Client: The target is a toxin from Rhodobacterales, possibly just one domain of it, and the binder is a nanobody directed at a largely helical site in its N-terminal half.

Target sequence: MADPRWVIRPAARADLAAIWRYGLETWGEAQADAYADSLFALFDLLADFPEMARERSEFTPPVRIHPSGAHLVIYRLEQGCPDILRILHARQDLTAYLSE

Starting nanobody: QWQLVESGGGLVQAGGSLRLSCTASGFDVRFAQMGWYRQTAGNEREWVAFIWPGGYTQYADSVEGRFTISRDNAKNTVYLQMNSLKPEDTAVYYCAADSLENYGSEDFDYWGQGTPVTVSS

Backbone model:
Amino acid sequence: MADPRWVIRPAARADLAAIWRYGLETWGEAQADAYADSLFALFDLLADFPEMARERSEFTPPVRIHPSGAHLVIYRLEQGCPDILRILHARQDLTAYLSE
Amino acid sequence: QWQLVESGGGLVQAGGSLRLSCTASGFDVRFAQMGWYRQTAGNEREWVAFIWPGGYTQYADSVEGRFTISRDNAKNTVYLQMNSLKPEDTAVYYCAADSLENYGSEDFDYWGQGTPVTVSS
Repeated sequence: MADPRWVIRPAARADLAAIWRYGLETWGEAQADAYADSLFALFDLLADFPEMARERSEFTPPVRIHPSGAHLVIYRLEQGCPDILRILHARQDLTAYLSE
Repeated sequence: QWQLVESGGGLVQAGGSLRLSCTASGFDVRFAQMGWYRQTAGNEREWVAFIWPGGYTQYADSVEGRFTISRDNAKNTVYLQMNSLKPEDTAVYYCAADSLENYGSEDFDYWGQGTPVTVSS
């Protein structure tokens, strides 16, 4: 079984689906697809450069945060592999979503 | 209620092609992560291909370049086009779906009954 180069948690999978649906309703399918493609491209980039975003210890547990369009990709490293925790709108209160 | 029905499996000679179909009812395939898995006797299921909302696709290394996952939203159906088949591709192929609303599990929510594929030398 081939190991994935990144993994995505259920909450982040739900975030991605919601982002795509919003884009479909707001701008149409082509724009929504292109935006989702840019998120997946970022996940591949994070697999190549897992530490490109600094670890943010002001969150508990600490996370890494990288922007993508209007959103922030929240991840941590599990054995060097990006583990995508959430994909949140940049104007959201991260403390409310990352309190674990 | 969600249901997945696979079809298109059978016996084919090495180098040949098959197209598997997975027709969904009870949900819209456009909004789910859809995938194909396969399983040989005595082994765990292994993933083959995924298609995400928005059309992004992923493939296992062993099938990339030979297999293509696609979706026909009007028929609510996902396909696996299998080309350049090898005896190693012999397995029961399962369609799977994840609603992407389940925060507590990374497992696919729904599975078909499986369609057997045999590739002879």

How are the variants judged?

Consultant: Every structure here is predicted, and every outcome comes from comparing how a model rates the interfaces, so nothing is measured. Each round alters the reference, meaning the best design so far, and is ranked against it. Residues are numbered sequentially along each chain, without an antibody numbering scheme.

Client: Round 1 is Y56->D, in the nanobody's CDR2. How does it fare?

Consultant: It ranks worse, so the starting design remains the reference. Y56 rests against the target's F40, whereas the aspartate variant cannot be placed with confidence. A short, charged side chain is probably a poor substitute for a ring beside phenylalanine.

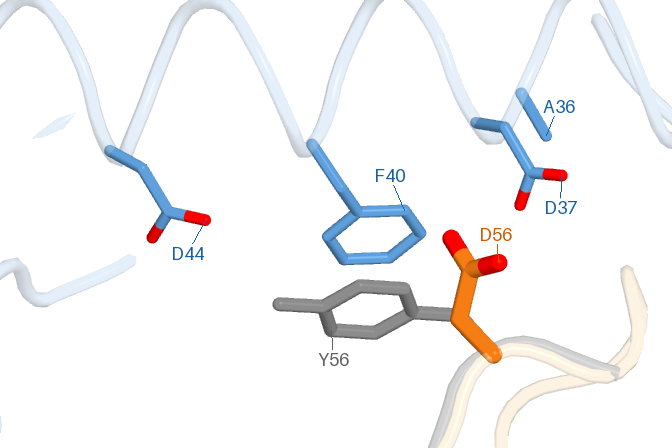
Y56->D laid onto the earlier design's pose, with the old side chain in gray, the new one in orange and target residues A36, D37, F40 and D44 in blue. Dashes in these pictures mark polar contacts in a single prediction; the text goes by what most predictions agree on, which may be fewer bonds.

Client: What about D107->L, in CDR3?

Consultant: That ranks better and is carried forward. D107 has no stable contact with the target, and leucine only grazes the target's R13. Elsewhere, binder Y56 gains a hydrogen bond to target D44, and binder Q58 settles against target W6. The benefit may be indirect, since the leucine's own contact explains little.

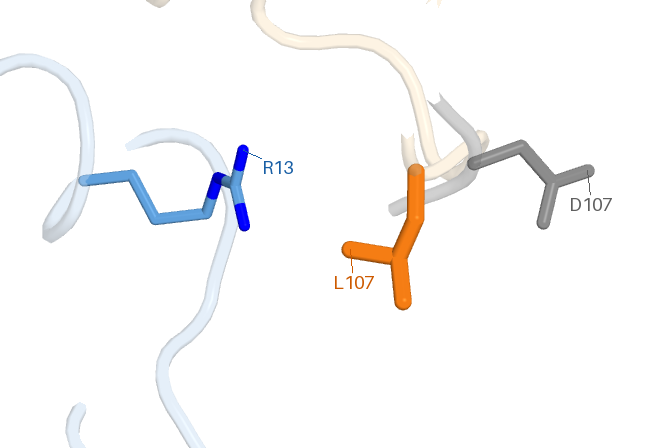
D107->L beside the target's R13.

Client: Round 3 is Y56->N. What happens?

Consultant: The variant ranks far worse and is dropped. The reference tyrosine both touches the target's F40 and hydrogen-bonds to its D44, while asparagine leaves the pose uncertain. Asparagine is neutral, so charge alone cannot account for both results at this position. Loss of the large aromatic side chain is the likelier common cause.

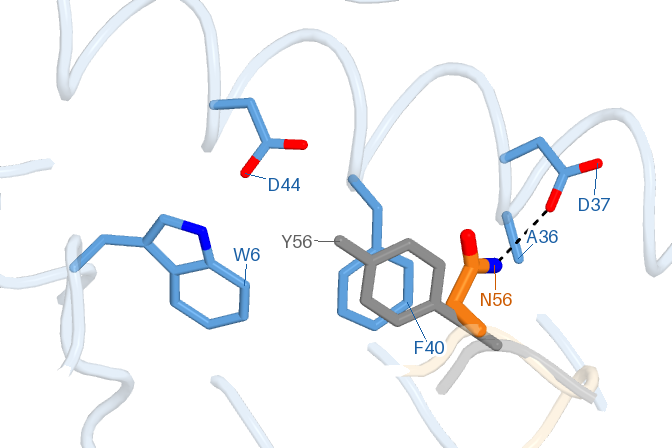
Y56->N with target residues W6, A36, D37, F40 and D44.

Client: And Y103->R, in CDR3?

Consultant: This one ranks better and becomes the reference. Tyrosine lies against the target's A11 and A14, whereas arginine in this prediction only brushes its P10. Binder R30 also picks up contact with target L24. These contacts give no clear reason for the gain.

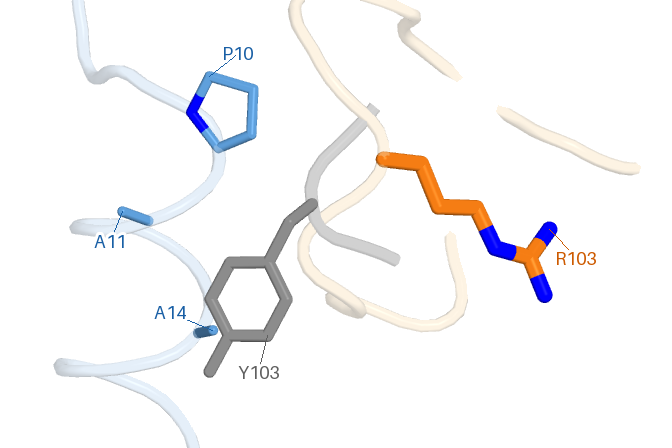
Y103->R near the target's P10, A11 and A14.

Client: Round 5 moves to CDR1 with R30->N.

Consultant: It ranks far worse, and R30 stays. The arginine lies along the target's W20 and L24 and forms a salt bridge with its E29. With asparagine, no reliable pose emerges. The site plausibly suits a long side chain that passes over hydrophobic surface and ends in a positive charge, and asparagine has neither the reach nor the charge.

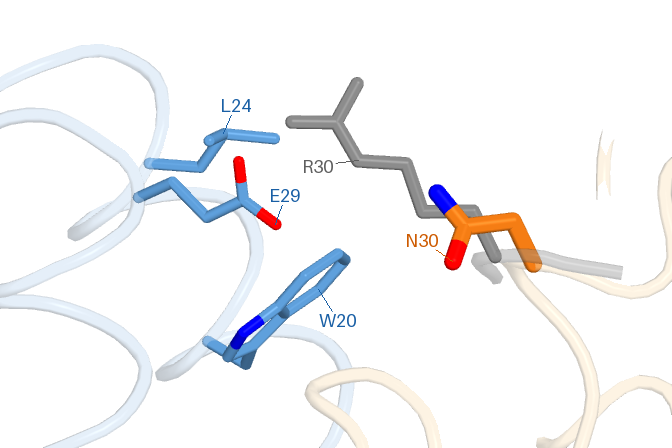
R30->N with the target's W20, L24 and E29.

Client: How does L100->A, in CDR3, compare?

Consultant: Alanine ranks far worse, leaving the reference unchanged. L100 fits against R13 and A17, one turn apart on a target helix, and the model is unsure where the alanine variant sits. A lone methyl group presumably cannot cover the surface that leucine does.

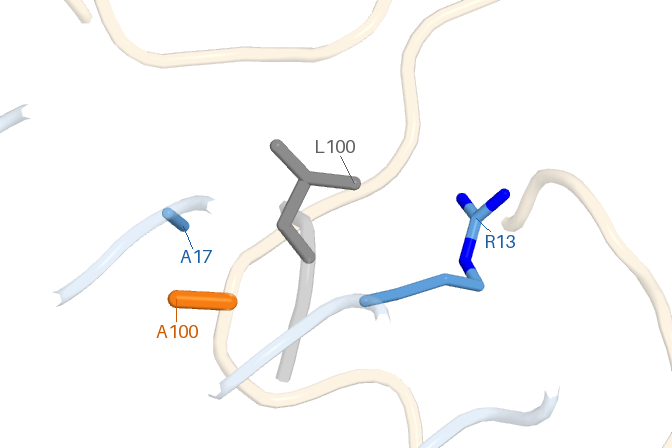
L100->A laid onto the earlier design's pose, beside target residues R13 and A17.

Client: Round 7 is G104->E, in the same loop.

Consultant: The substitution ranks better, so it joins L107 and R103 in the reference. Glycine and glutamate both make only glancing contact with the target's P10, while binder E106 regains a contact with that proline which it has in the starting design. Replacing a flexible glycine may steady the loop, though that is only an inference.

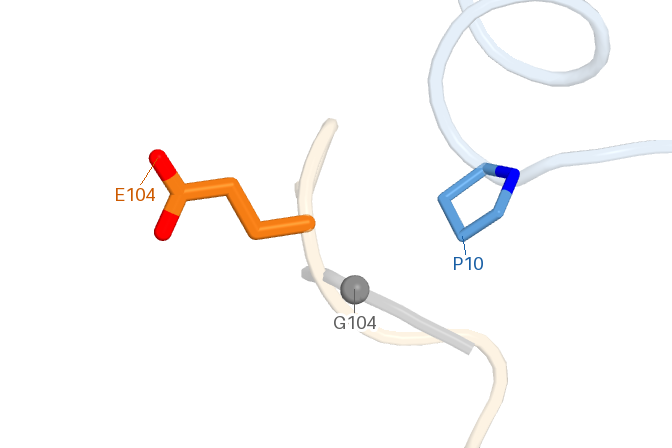
G104->E next to the target's P10.

Client: What does W52->Y do in CDR2?

Consultant: It ranks worse and is not kept. Tryptophan sits against the target's I8, R13 and F40. Tyrosine keeps I8 and F40 and adds the target's W6 and L16, but gives up R13. Meanwhile, target A17 loses contact with binder L100 and gains it with binder P53. The larger indole may be better at spanning the hydrophobic patch and R13 together.

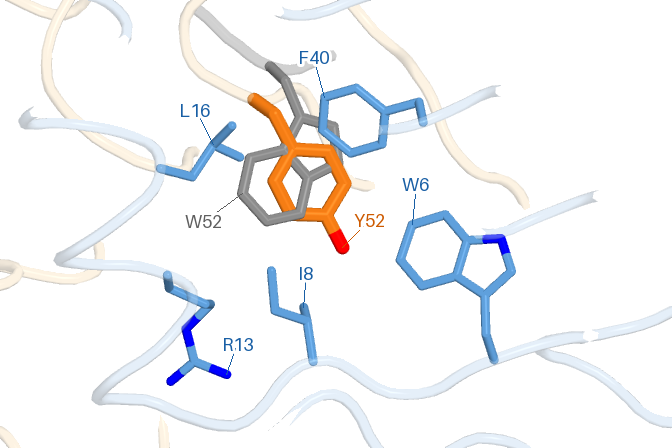
W52->Y among target residues W6, I8, R13, L16 and F40.

Client: Round 9 combines F31->E in CDR1 with L100->T in CDR3.

Consultant: Together they rank far worse, and neither is retained. F31 covers the target's W20, R21 and L24, of which glutamate keeps only W20. Threonine at binder position 100 holds on to target A17 but loses R13. New contacts, binder P53 against target A17 and a backbone hydrogen bond between binder S105 and target R13, do not compensate. Both substitutions reduce hydrophobic contact, so the blame cannot be assigned to just one.

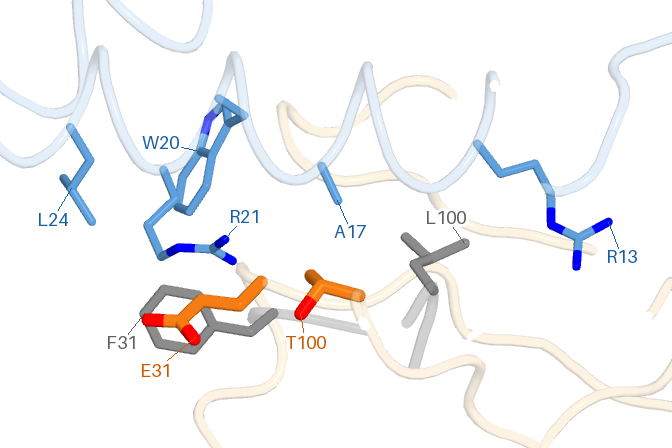
F31->E and L100->T with the target's R13, A17, W20, R21 and L24.

Client: What is the result for R103->V?

Consultant: Valine ranks worse, so arginine remains. In the current reference, R103 is modelled as much more engaged than in round 4. It lies against the target's A11 and A14, hydrogen-bonds to the A11 backbone and forms a salt bridge with target D15, although the like charge of target R86 is close. Valine retains only the nonpolar contact with A11, which suggests that arginine's reach and polar tip are worth that possible repulsion.

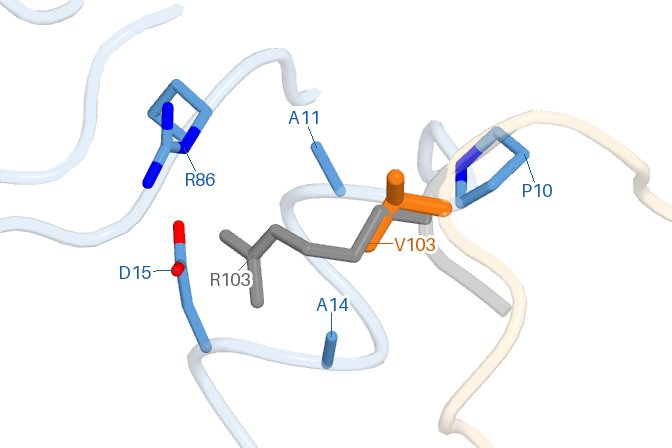
R103->V with target residues P10, A11, A14, D15 and R86.

Client: Round 11 is F31->D.

Consultant: That ranks worse, and F31 is kept. Phenylalanine nestles against the target's W20, R21 and L24, while aspartate merely skims W20 and R21. An acid might seem a natural partner for R21, but no salt bridge appears, and this stretch of helix seems to prefer a broad nonpolar face.

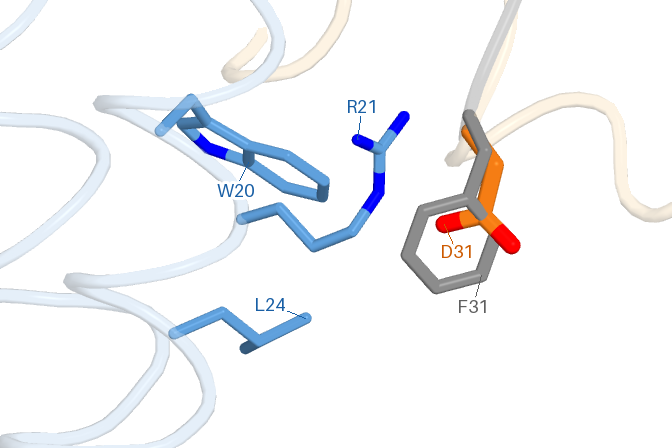
F31->D beside the target's W20, R21 and L24.

Client: And L100->G together with R103->Y?

Consultant: The pair ranks far worse and is set aside. Where leucine leans on the target's R13 and A17, glycine scarcely reaches its A14 and A17. Tyrosine still meets target A11 and A14, but lacks arginine's hydrogen bond to the A11 backbone and its salt bridge with target D15. Earlier single substitutions suggest that both changes cost something, in shares this round cannot separate.

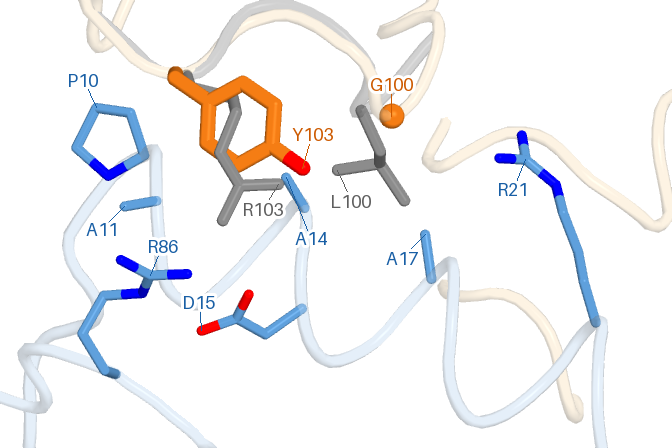
L100->G and R103->Y with target residues including A11, A14, D15 and A17.

Client: Round 13 pairs A32->Y in CDR1 with E106->Y in CDR3.

Consultant: This variant ranks better, and both tyrosines enter the reference. Binder position 32 has no persistent target contact before or after. E106 touches only the target's P10, whereas Y106 extends over its R9 as well. Binder D61 also gains contact with target A2, and binder R30 loses contact with target W20. Wider coverage of the target loop could explain the gain, but neither substitution is tested alone.

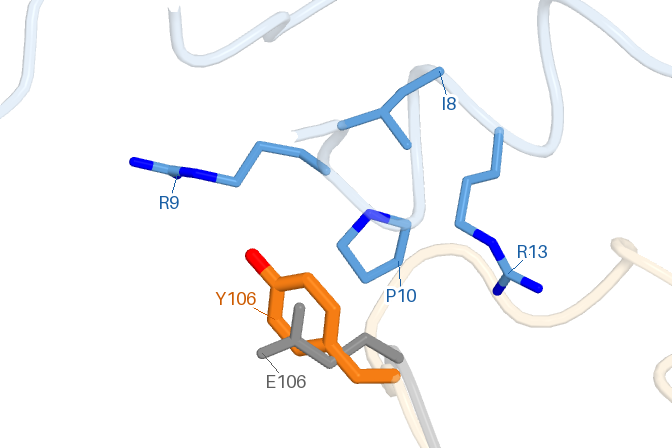
E106->Y with the target's I8, R9, P10 and R13.

Client: How about Q33->L, in CDR1?

Consultant: It ranks about the same, so the reference keeps Q33. Glutamine hydrogen-bonds to the target's R13, which leucine touches only lightly. However, binder Y106 gains contact with R13 and a hydrogen bond to the backbone of target I8. Those gains may offset the loss.

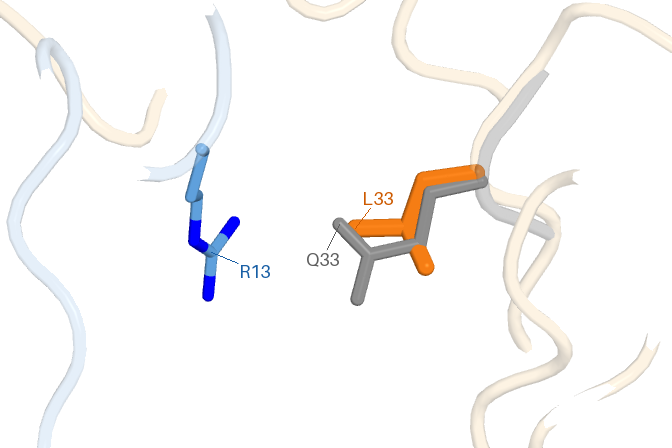
Q33->L beside target residue R13.

Client: Round 15 is R30->K.

Consultant: The ranking is essentially unchanged, and R30 stays. Lysine preserves the salt bridge with the target's E29, while resting on its W20 in place of L24. Set beside the asparagine result, this suggests that length and positive charge matter more than arginine's particular head group.

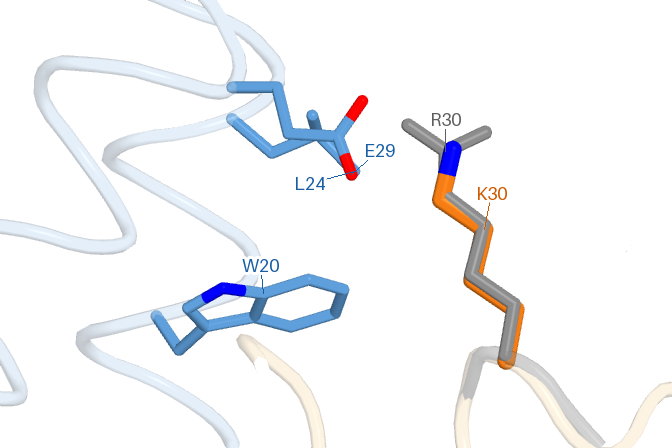
R30->K with target residues W20, L24 and E29.

Client: What comes of W52->F with R103->F?

Consultant: That combination ranks far worse, so the reference stands. W52 contacts the target's I8, R13, L16 and F40, but its replacement meets only W6 and F40. F103 lies over the target's P10, A11 and A14, without arginine's hydrogen bonds to A11 or salt bridge with D15.

The effects also spread. Binder R30 trades target L24 and E29 for W20, and binder Q33 loses its hydrogen bond to target R13, while binder W47 and L100 gain contact with target P4 and A14, respectively. Either substitution could contribute, since other replacements at each position also rank worse.

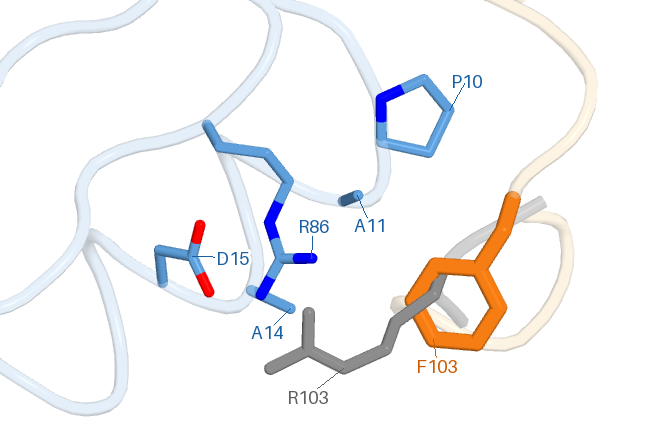
R103->F with the target's P10, A11, A14, D15 and R86.

Client: Which design is best overall?

Consultant: The reference from round 13, carrying A32->Y, Y103->R, G104->E, E106->Y and D107->L. It ranks far better than the start and its interface is predicted with confidence, though whether it really binds is unknown.

Its sequence is: QWQLVESGGGLVQAGGSLRLSCTASGFDVRFYQMGWYRQTAGNEREWVAFIWPGGYTQYADSVEGRFTISRDNAKNTVYLQMNSLKPEDTAVYYCAADSLENRESYLFDYWGQGTPVTVSS

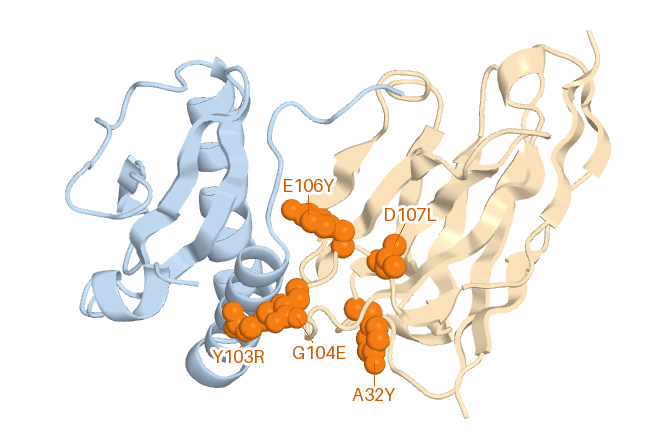
The whole final complex, with the target in pale blue, the binder in pale orange and the side chains that differ from the start as orange spheres.

Client: So what does this target want from a binder?

Consultant: The predictions favor large hydrophobic side chains across the site. On the binder, that means F31 against the target's W20, R21 and L24, W52 against its I8, R13, L16 and F40, Y56 against its F40, and L100 against its R13 and A17. Target R13 also has polar partners in binder D98, whose salt bridge is untested, and Q33, whose hydrogen bond appears replaceable.

On either side, they favor long, positive side chains: arginine or lysine at binder position 30 for target E29, and arginine at 103 for target D15 and the A11 backbone. Binder E104 and L107 are preferred despite little direct contact, and Y106, over the target's R9 and P10, is supported only in combination with Y32.

For predicted binding, avoid short polar or acidic residues at binder positions 31 and 56, small ones at 100, a smaller ring at 52, and loss of the long, positive side chain at 30 or 103.